Biochemist: The target is a PemK/MazF family toxin from a type II toxin-antitoxin system of Micromonosporaceae: MRRGTVVGHALRDRRFVVVSCQAITDTGTVVVAEIADAVPSGARGMLAVPLTDADPVPGAVLSWRINYMAADRLGGQLGELSAETVERLDMALRATLDL

The starting binder is an antibody Fv: VH: QVQLVQSGAEVKKPGASVKVSCKASGYNFRYSVMSWVRQAPGQGLEWMGVIFPGLKPEYAQKLQGRVTMTTDTSTSTAYMELRSLRSDDTAVYYCARHRGLIMDVWGQGTTVTVSS VL: DIQMTQSPSSLSASVGDRVTITCRASEDISDGLSWYQQKPGKAPKLLIYAASTLETGVPSRFSGSGSGTDFTLTISSLQPEDFATYYCQQDLKLDTFGQGTKLEIK

The predicted pose of the binder on its target:
């Protein structure tokens, strides 16, 4: 499990992408961003990351829906985001976090 | 200190185009969302559209086809071009930087007057 | 499109009064609402975001409340410098503004 890995939730129909670096993820606490079914519009749409058919699931990553989770609370791995999608996610996270 | 400095006032005839610039300083322009907002004399604020550098902008539906928003990251400058001007496009035009979803810093405004 | 309706369109009040301005969204916007203050000849200034979070440097007499469709801006003790027009703005679908509420000081 690494940055860009798409995962489910252990108990709910929710999906996330891992955004933490490997050193943090290896501690057993994972920082994730939520994936929504719908693609937002306006300023929200600029901070969301629409997924493509190169990605393992449909929807959009919501860069402002960041949380930490214990690794054992995550469900199965669903695949990896494409390199292009990860680059867009990096841009959105920088904007969302005012970096 | 975050600043947005806009280009000067413009007087245009109907049918012309106008391009307003917004020069940003004091923050990372490349990774910030920006909106354009206008205000006709004696009227409220009207959101025009939004841009994130490197992405396709999104415009208010009533302006689709007449507006183009661009950025130049090498000069930290945003541009808004409005074509086929009408008298009801007379307004003060603002750029506004987003901190996340919120417009926290605004330019001083650019008055555009469309008259025959 | 989400329509944002403010009430009242204008109001007059005295220094020291408690002032309440409302904003209604045509559909549920959760807490995706901001309040702006605009003085004549000036750009708008952000007061409140996420319905109730006060922007840094804004006086504590300003507060916001609500979620869903009904939102309120309150000024607990009106000051002479609060003479302005106030706008709400939603960020759920596009980023549209209410029509404004003009606050006049008696």
């Amino acid at each position: 499990m690494r940055r860009g890995t798409v995962v489910g939730h252990a108990l709910r129909d929710r999906r996330f992408v891992v955004v933490s670096c490997q050193a943090i993820t290896d501690t057993g606490t994972v920082v994730v961003a939520e994936i929504a079914d719908a693609v937002p519009s306006g300023a929200r749409g600029m901070l969301a990351v629409p997924l493509t058919d190169a990605d393992p699931v449909p929807g959009a990553v919501l860069s402002w829906r960041i949380n930490y989770m214990a690794a054992d609370r995550l469900g199965g791995q669903l695949g990896e985001l494409s390199a292009e999608t990860v680059e867009r996610l990096d841009m959105a996270l920088r904007a969302t976090l005012d970096l | 200190q975050v600043q947005l400095v806009q280009s000067g006032a413009e007087v245009k005839k109907p049918g012309a185009s106008v391009k307003v610039s917004c020069k940003a300083s004091g923050y990372n322009f490349r990774y910030s969302v920006m909106s354009w907002v206008r205000q006709a004399p004696g009227q409220g604020l009207e959101w025009m559209g939004v841009i994130f550098p490197g992405l396709k902008p999104e415009y208010a539906q009533k302006l689709q086809g007449r507006v183009t928003m661009t950025t130049d990251t090498s000069t930290s400058t945003a541009y808004m071009e409005l074509r086929s001007l009408r008298s009801d496009d007379t307004a003060v035009y603002y750029c506004a930087r987003h901190r996340g979803l919120i417009m926290d810093v605004w330019g001083q405004g650019t008055t555009v007057t469309v008259s025959s | 499109d989400i329509q944002m309706t403010q009430s009242p369109s204008s109001l007059s009040a005295s220094v020291g009064d408690r002032v309440t301005i409302t904003c209604r969204a045509s559909e549920d916007i959760s807490d995706g609402l901001s309040w702006y203050q605009q003085k004549p000849g000036k750009a708008p200034k952000l007061l409140i975001y996420a319905a109730s979070t006060l922007e840094t440097g804004v006086p504590s007499r300003f507060s916001g409340s609500g979620s869903g469709t009904d939102f309120t801006l309150t000024i607990s003790s009106l000051q002479p410098e609060d003479f302005a027009t106030y706008y709400c703005q939603q960020d759920l679908k596009l980023d549209t503004f209410g029509q404004g509420t003009k606050l006049e000081i008696k």

Where do they meet?

Structural biologist: All structures here are predicted, and each effect on binding is inferred from how the modelled interface scores, not measured. H: and L: mark the antibody's heavy and light chains, target residues have no prefix, and numbering is sequential along each chain.

The Fv covers loop residues S41 and G42, the helical A43, R44, M46 and L47, and a second helical stretch bearing M91, R94 and A95.

Biochemist: What does the first step, H:L101D, do?

Structural biologist: H:L101, in CDR-H3, rests against A43, R44 and L47. The mutant scores far below the starting design, which remains the incumbent, our best so far. No reliable complex is predicted, probably because burying a carboxylate on this largely nonpolar patch is costly.

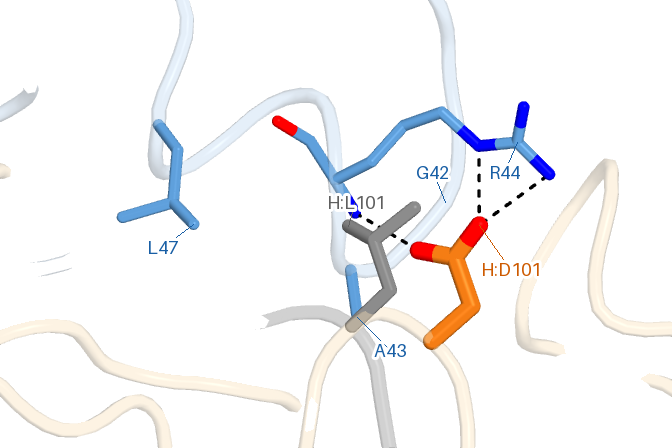
H:L101D is shown with the old side chain gray, the new one orange, and target residues G42, A43, R44 and L47 blue. Throughout, dashed lines are the polar contacts of just the one model drawn; the discussion ignores those that don't recur across predictions.

Biochemist: And H:V50W/H:R97K?

Structural biologist: H:V50 in CDR-H2 sits against G42, A43 and M46, while H:R97 in CDR-H3 grazes D98. The modelled interaction gets much weaker, with no dependable placement. Tryptophan may be too bulky so near the target backbone, though the lysine could also contribute.

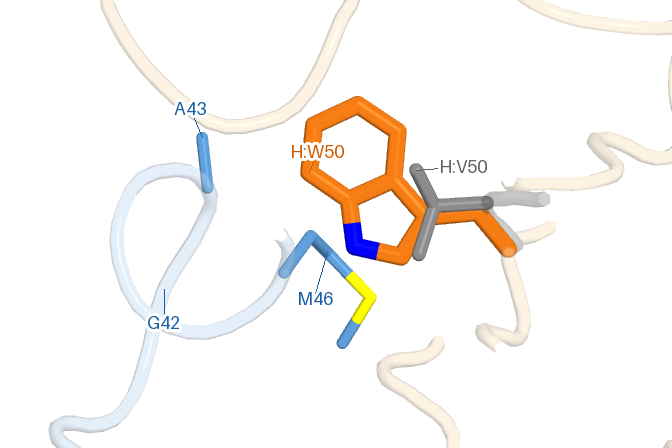
H:V50W is shown with G42, A43 and M46 of the target.

Biochemist: What about H:Y31G?

Structural biologist: This CDR-H1 tyrosine lies against M91 and R94. Glycine scores below the incumbent and only brushes M91 and A95. H:R30 gains a salt bridge to E87, H:F52 reaches A92 and H:R99 meets D98, but these apparently cannot replace the ring's broad packing surface.

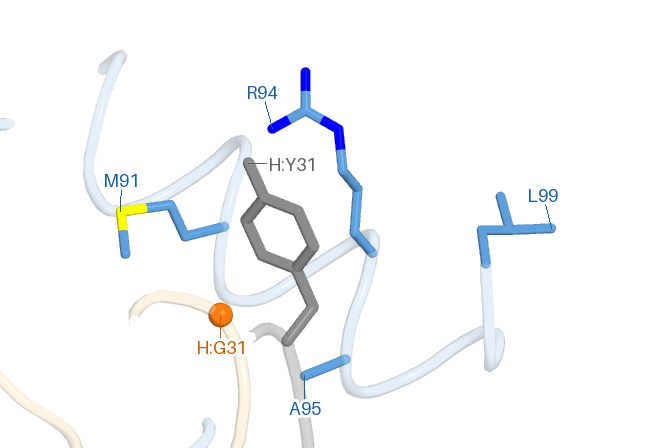
H:Y31G appears beside the target's M91, R94, A95 and L99.

Biochemist: How does H:G100H/L:K93D fare?

Structural biologist: H:G100 in CDR-H3 skims L47 and A95, and L:K93 in CDR-L3 skims S41. The pair scores about level with the incumbent and is not kept. The histidine meets L47 and W64, the aspartate hydrogen-bonds to S41, and H:H98 contacts A43. Perhaps the cost of shedding water offsets those additions.

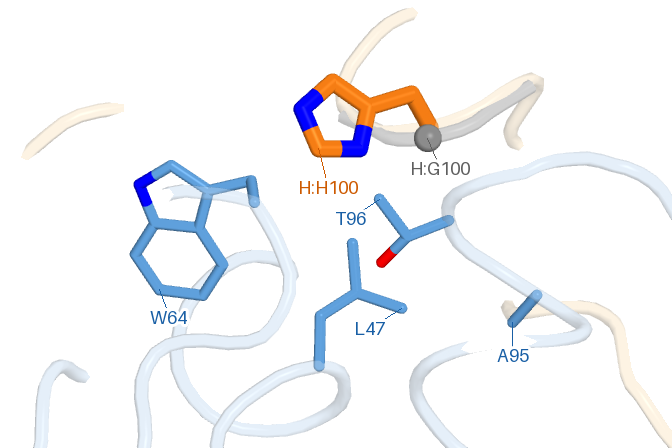
H:G100H is drawn with target residues L47, W64, A95 and T96.

Biochemist: What happens with L:D91Q?

Structural biologist: This CDR-L3 aspartate holds R44 through a salt bridge and a backbone hydrogen bond. With glutamine the modelled interaction is far weaker, and the docking becomes uncertain. A neutral amide cannot form a salt bridge, so the charge probably matters.

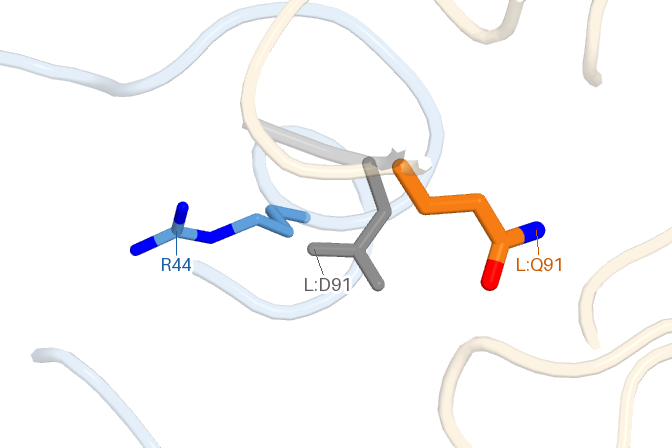
L:D91Q is shown with the target's R44.

Biochemist: And H:N28M/L:K93L?

Structural biologist: H:N28 in CDR-H1 just reaches L99, as L:K93 does S41. This step scores below the incumbent. Both new side chains remain marginal, and L:L94 loses its backbone hydrogen bond to S41. That may explain the drop, but neither mutation can be singled out.

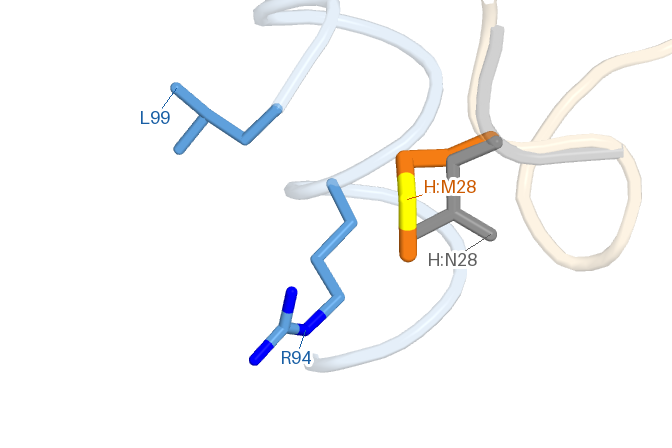
H:N28M appears with target residues R94 and L99.

Biochemist: What does H:E58D change?

Structural biologist: H:E58 in CDR-H2 leans on S41 and hydrogen-bonds to the G42 backbone. The modelled interaction is essentially unchanged, so glutamate stays. Aspartate packs against G42 instead and keeps the hydrogen bond, suggesting that either length serves.

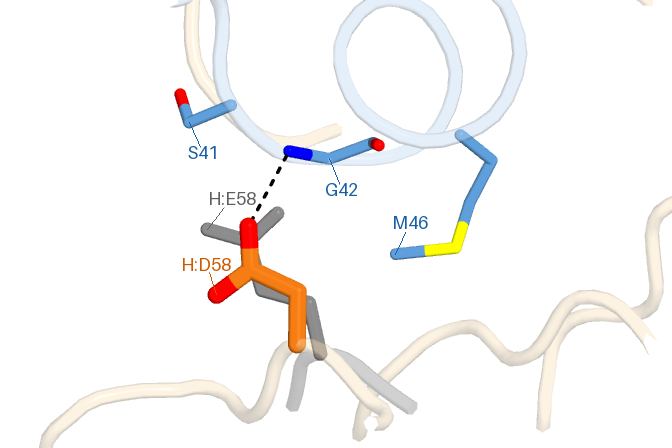
H:E58D is drawn beside the target's S41, G42 and M46.

Biochemist: How about L:S30D/L:G32A/L:L94N?

Structural biologist: In CDR-L1, L:S30 has no lasting contact and L:G32 grazes R44. In CDR-L3, L:L94 makes that backbone hydrogen bond to S41. The trio scores above the incumbent, and all three mutations carry forward. L:N94 hydrogen-bonds to S41, while the other two positions gain no contacts. An amide plausibly suits this polar loop better than leucine, but its contribution is not isolated.

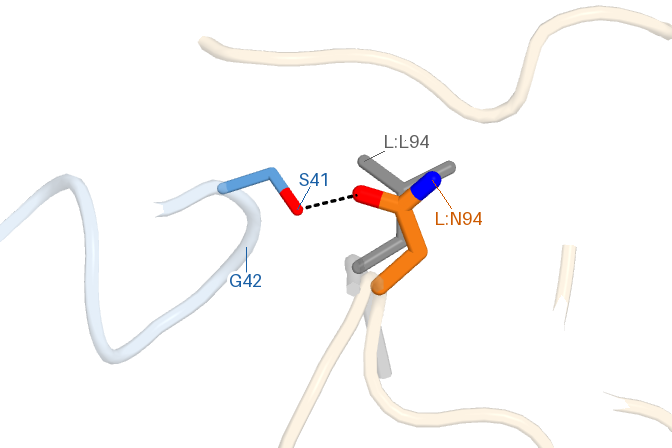
L:L94N is shown with target residues S41 and G42.

Biochemist: What comes of H:N28G/H:F52L/H:P53E?

Structural biologist: H:N28 brushes L99. In CDR-H2, H:F52 spans M46, M91 and A95, and H:P53 lightly touches M91. The modelled interaction gets weaker. H:G28 loses touch, H:L52 keeps only M46, and H:E53 stays marginal. New contacts form between H:L55 and M46, H:R97 and D98, and L:N94 and the G42 backbone. Losing the ring that links both helical stretches may outweigh them.

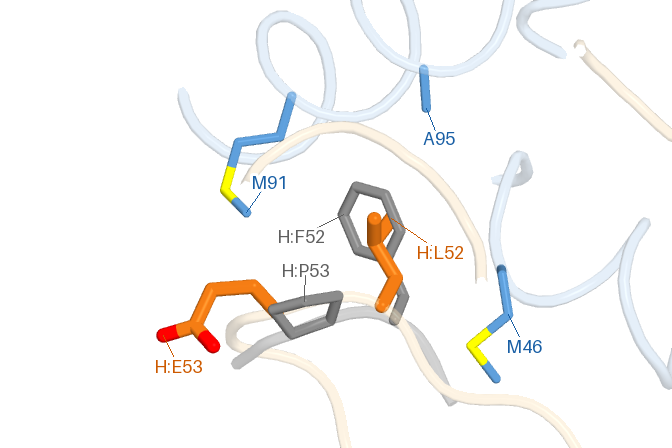
H:F52L/H:P53E appears with the target's M46, M91 and A95.

Biochemist: And H:G100T/L:D91E?

Structural biologist: The glycine skims L47 and A95, and the aspartate pairs with R44. The score hardly moves, so the incumbent stands. H:T100 packs against T96 and hydrogen-bonds to its backbone, while H:V50 gains contact with A43 and H:L101 with W64. L:E91 keeps the backbone bond to R44 without the salt bridge, and L:D95 loses its bond to A43. Gains may balance losses, or a nearby negative charge may suffice for R44.

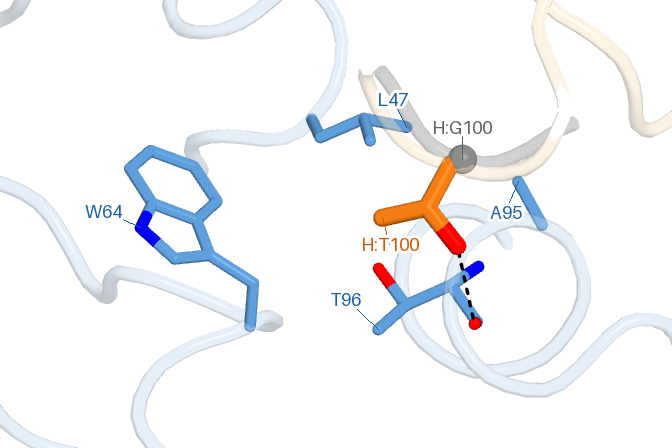
H:G100T is drawn with target residues L47, W64, A95 and T96.

Biochemist: What about H:V33L/H:L101G?

Structural biologist: H:V33 in CDR-H1 nestles against M46 and L47, and H:L101 covers A43, R44 and L47. The pair scores far below the incumbent and yields no trustworthy complex. Glycine probably leaves a hole, and the larger residue at H:33 may crowd its neighbours.

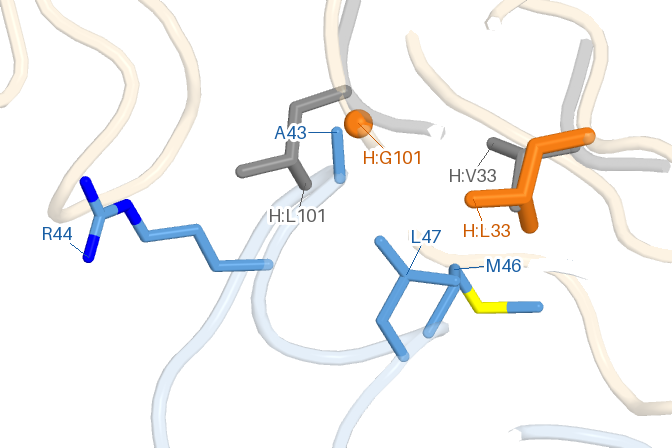
H:V33L/H:L101G is shown with the target's A43, R44, M46 and L47.

Biochemist: How does H:Y31I/H:R99H/H:L101E do?

Structural biologist: H:Y31 lies on M91 and R94, H:R99 in CDR-H3 has no consistent partner, and H:L101 covers its usual patch. The modelled interaction becomes much weaker, leaving the contacts uncertain. An acid at H:101 is a likely cause, given the aspartate result, though the other mutations may add to it.

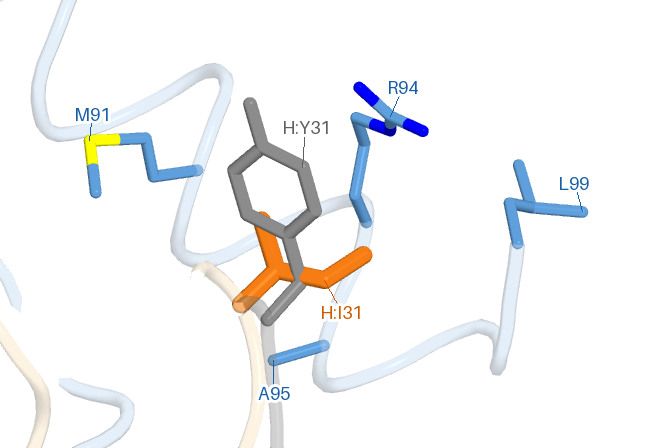
H:Y31I appears beside target residues M91, R94, A95 and L99.

Biochemist: And H:F52L/H:K56Y/H:G100V?

Structural biologist: H:F52 spans M46, M91 and A95, H:K56 in CDR-H2 grazes M46, and H:G100 skims L47 and A95. This combination scores below the incumbent. The tyrosine still only grazes M46, the valine meets T96, and the leucine keeps M46 and A95. Both variants carrying H:L52 lose its packing against M91, which hints that phenylalanine's reach matters.

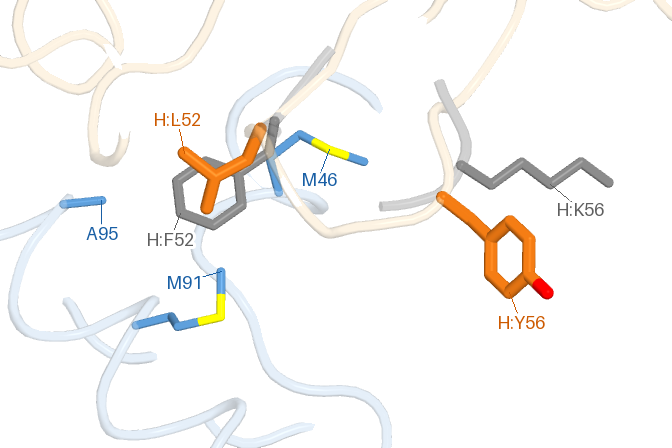
H:F52L/H:K56Y is drawn with the target's M46, M91 and A95.

Biochemist: What does L:E55Q do?

Structural biologist: L:E55 in CDR-L2 makes no persistent contact. The mutant scores on a par with the incumbent and is set aside. Glutamine finds no partner either, so the charge seems unimportant here.

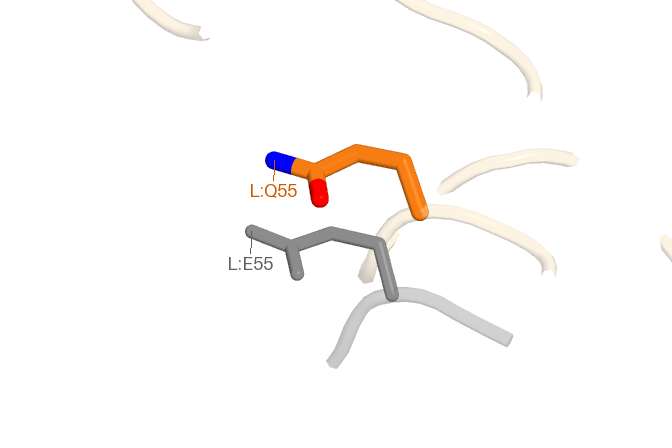
L:E55Q is shown with no target residue near enough to draw.

Biochemist: What about H:N28L/H:V33P/L:A32V?

Structural biologist: H:N28 brushes L99, H:V33 sits against M46 and L47, and L:A32 grazes R44. The modelled interaction gets far weaker, and no convincing arrangement emerges. Proline might distort CDR-H1, but the three effects cannot be separated.

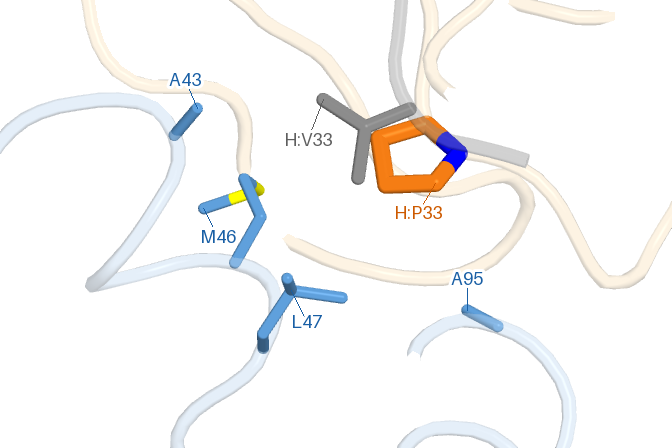
H:V33P appears with target residues A43, M46, L47 and A95.

Biochemist: And H:L101F?

Structural biologist: The leucine contacts A43, R44 and L47. With phenylalanine the modelled interaction gets stronger, making this the incumbent. The ring keeps R44 and L47 and trades A43 for W64. A larger nonpolar surface probably fills this patch better, consistent with the drops in variants carrying an acid or glycine here.

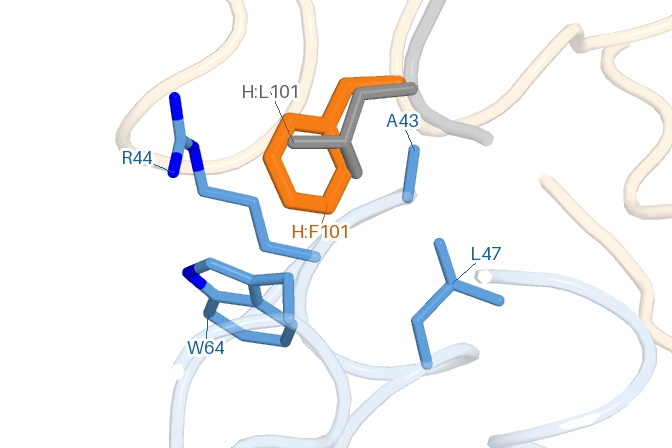
H:L101F is drawn beside the target's A43, R44, L47 and W64.

Biochemist: How does H:P53Y fare?

Structural biologist: The proline only just touches M91. Tyrosine scores below the incumbent, although it packs against M91 and H:L55 gains contact with M46. The contacts do not explain the drop.

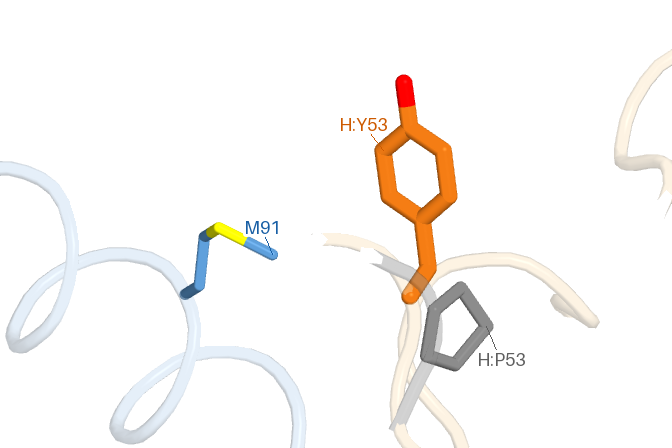
H:P53Y is shown with the target's M91.

Biochemist: And H:P53V/L:E55Q?

Structural biologist: H:P53 brushes M91, and L:E55 has no stable partner. The pair scores above the incumbent and replaces it. Neither new residue steadily touches the target, and H:V33 loses packing against A43 and L47, so contacts offer no explanation. Since L:E55Q alone made little difference on an earlier incumbent, the valine may be responsible, perhaps by changing how CDR-H2 sits.

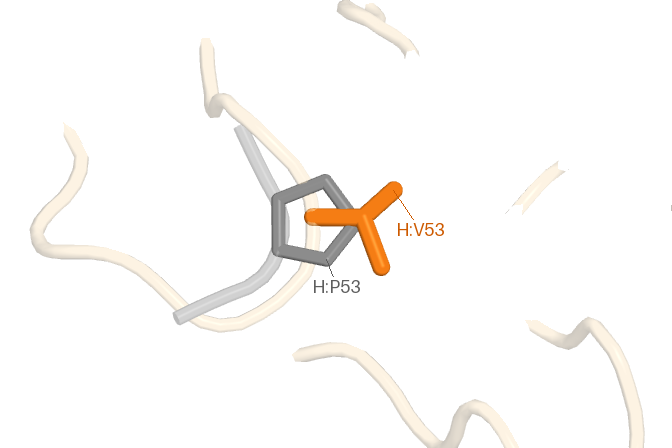
H:P53V is shown with no target residue within drawing range.

Biochemist: Which design is best overall?

Structural biologist: That one, carrying H:P53V/H:L101F and L:S30D/L:G32A/L:E55Q/L:L94N. It scores far above the start, with a confidently predicted interface: VH: QVQLVQSGAEVKKPGASVKVSCKASGYNFRYSVMSWVRQAPGQGLEWMGVIFVGLKPEYAQKLQGRVTMTTDTSTSTAYMELRSLRSDDTAVYYCARHRGFIMDVWGQGTTVTVSS VL: DIQMTQSPSSLSASVGDRVTITCRASEDIDDALSWYQQKPGKAPKLLIYAASTLQTGVPSRFSGSGSGTDFTLTISSLQPEDFATYYCQQDLKNDTFGQGTKLEIK

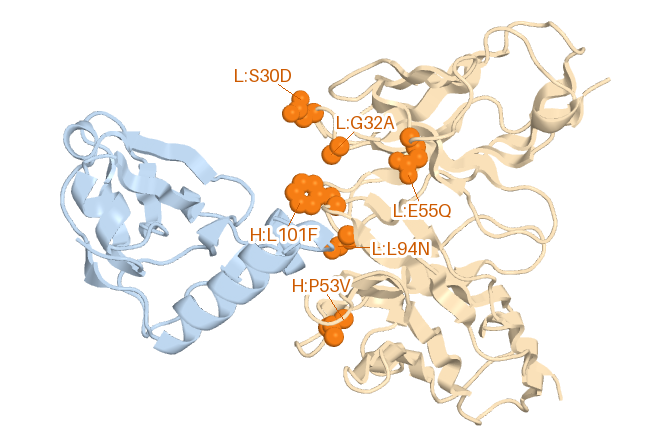
The whole final complex shows the target pale blue, the binder pale orange, and side chains that differ from the start as orange spheres.

Biochemist: So what does this target want from a binder?

Structural biologist: The predictions favor aromatic rings against the helices: H:F101 on R44, L47 and W64, H:F52 across M46, M91 and A95, and H:Y31 on M91 and R94. Compact valines at H:33 and H:50 appear to suit the space around M46. Polar partners complete the modelled interface, with an acid at L:91 facing R44, either acid at H:58 for the G42 backbone, and possibly asparagine at L:94 for S41. Valine may help indirectly at H:53, where tyrosine scores lower.

The predictions disfavor an acid at H:101, glycine at H:31 and a neutral amide at L:91. Less certainly, because they come with other mutations, they argue against glycine at H:101, leucine at H:52, tryptophan at H:50, and leucine or proline at H:33. Extra contacts at the rim do not reliably strengthen the modelled interaction, so the aromatic packing and the negative charge beside R44 come first.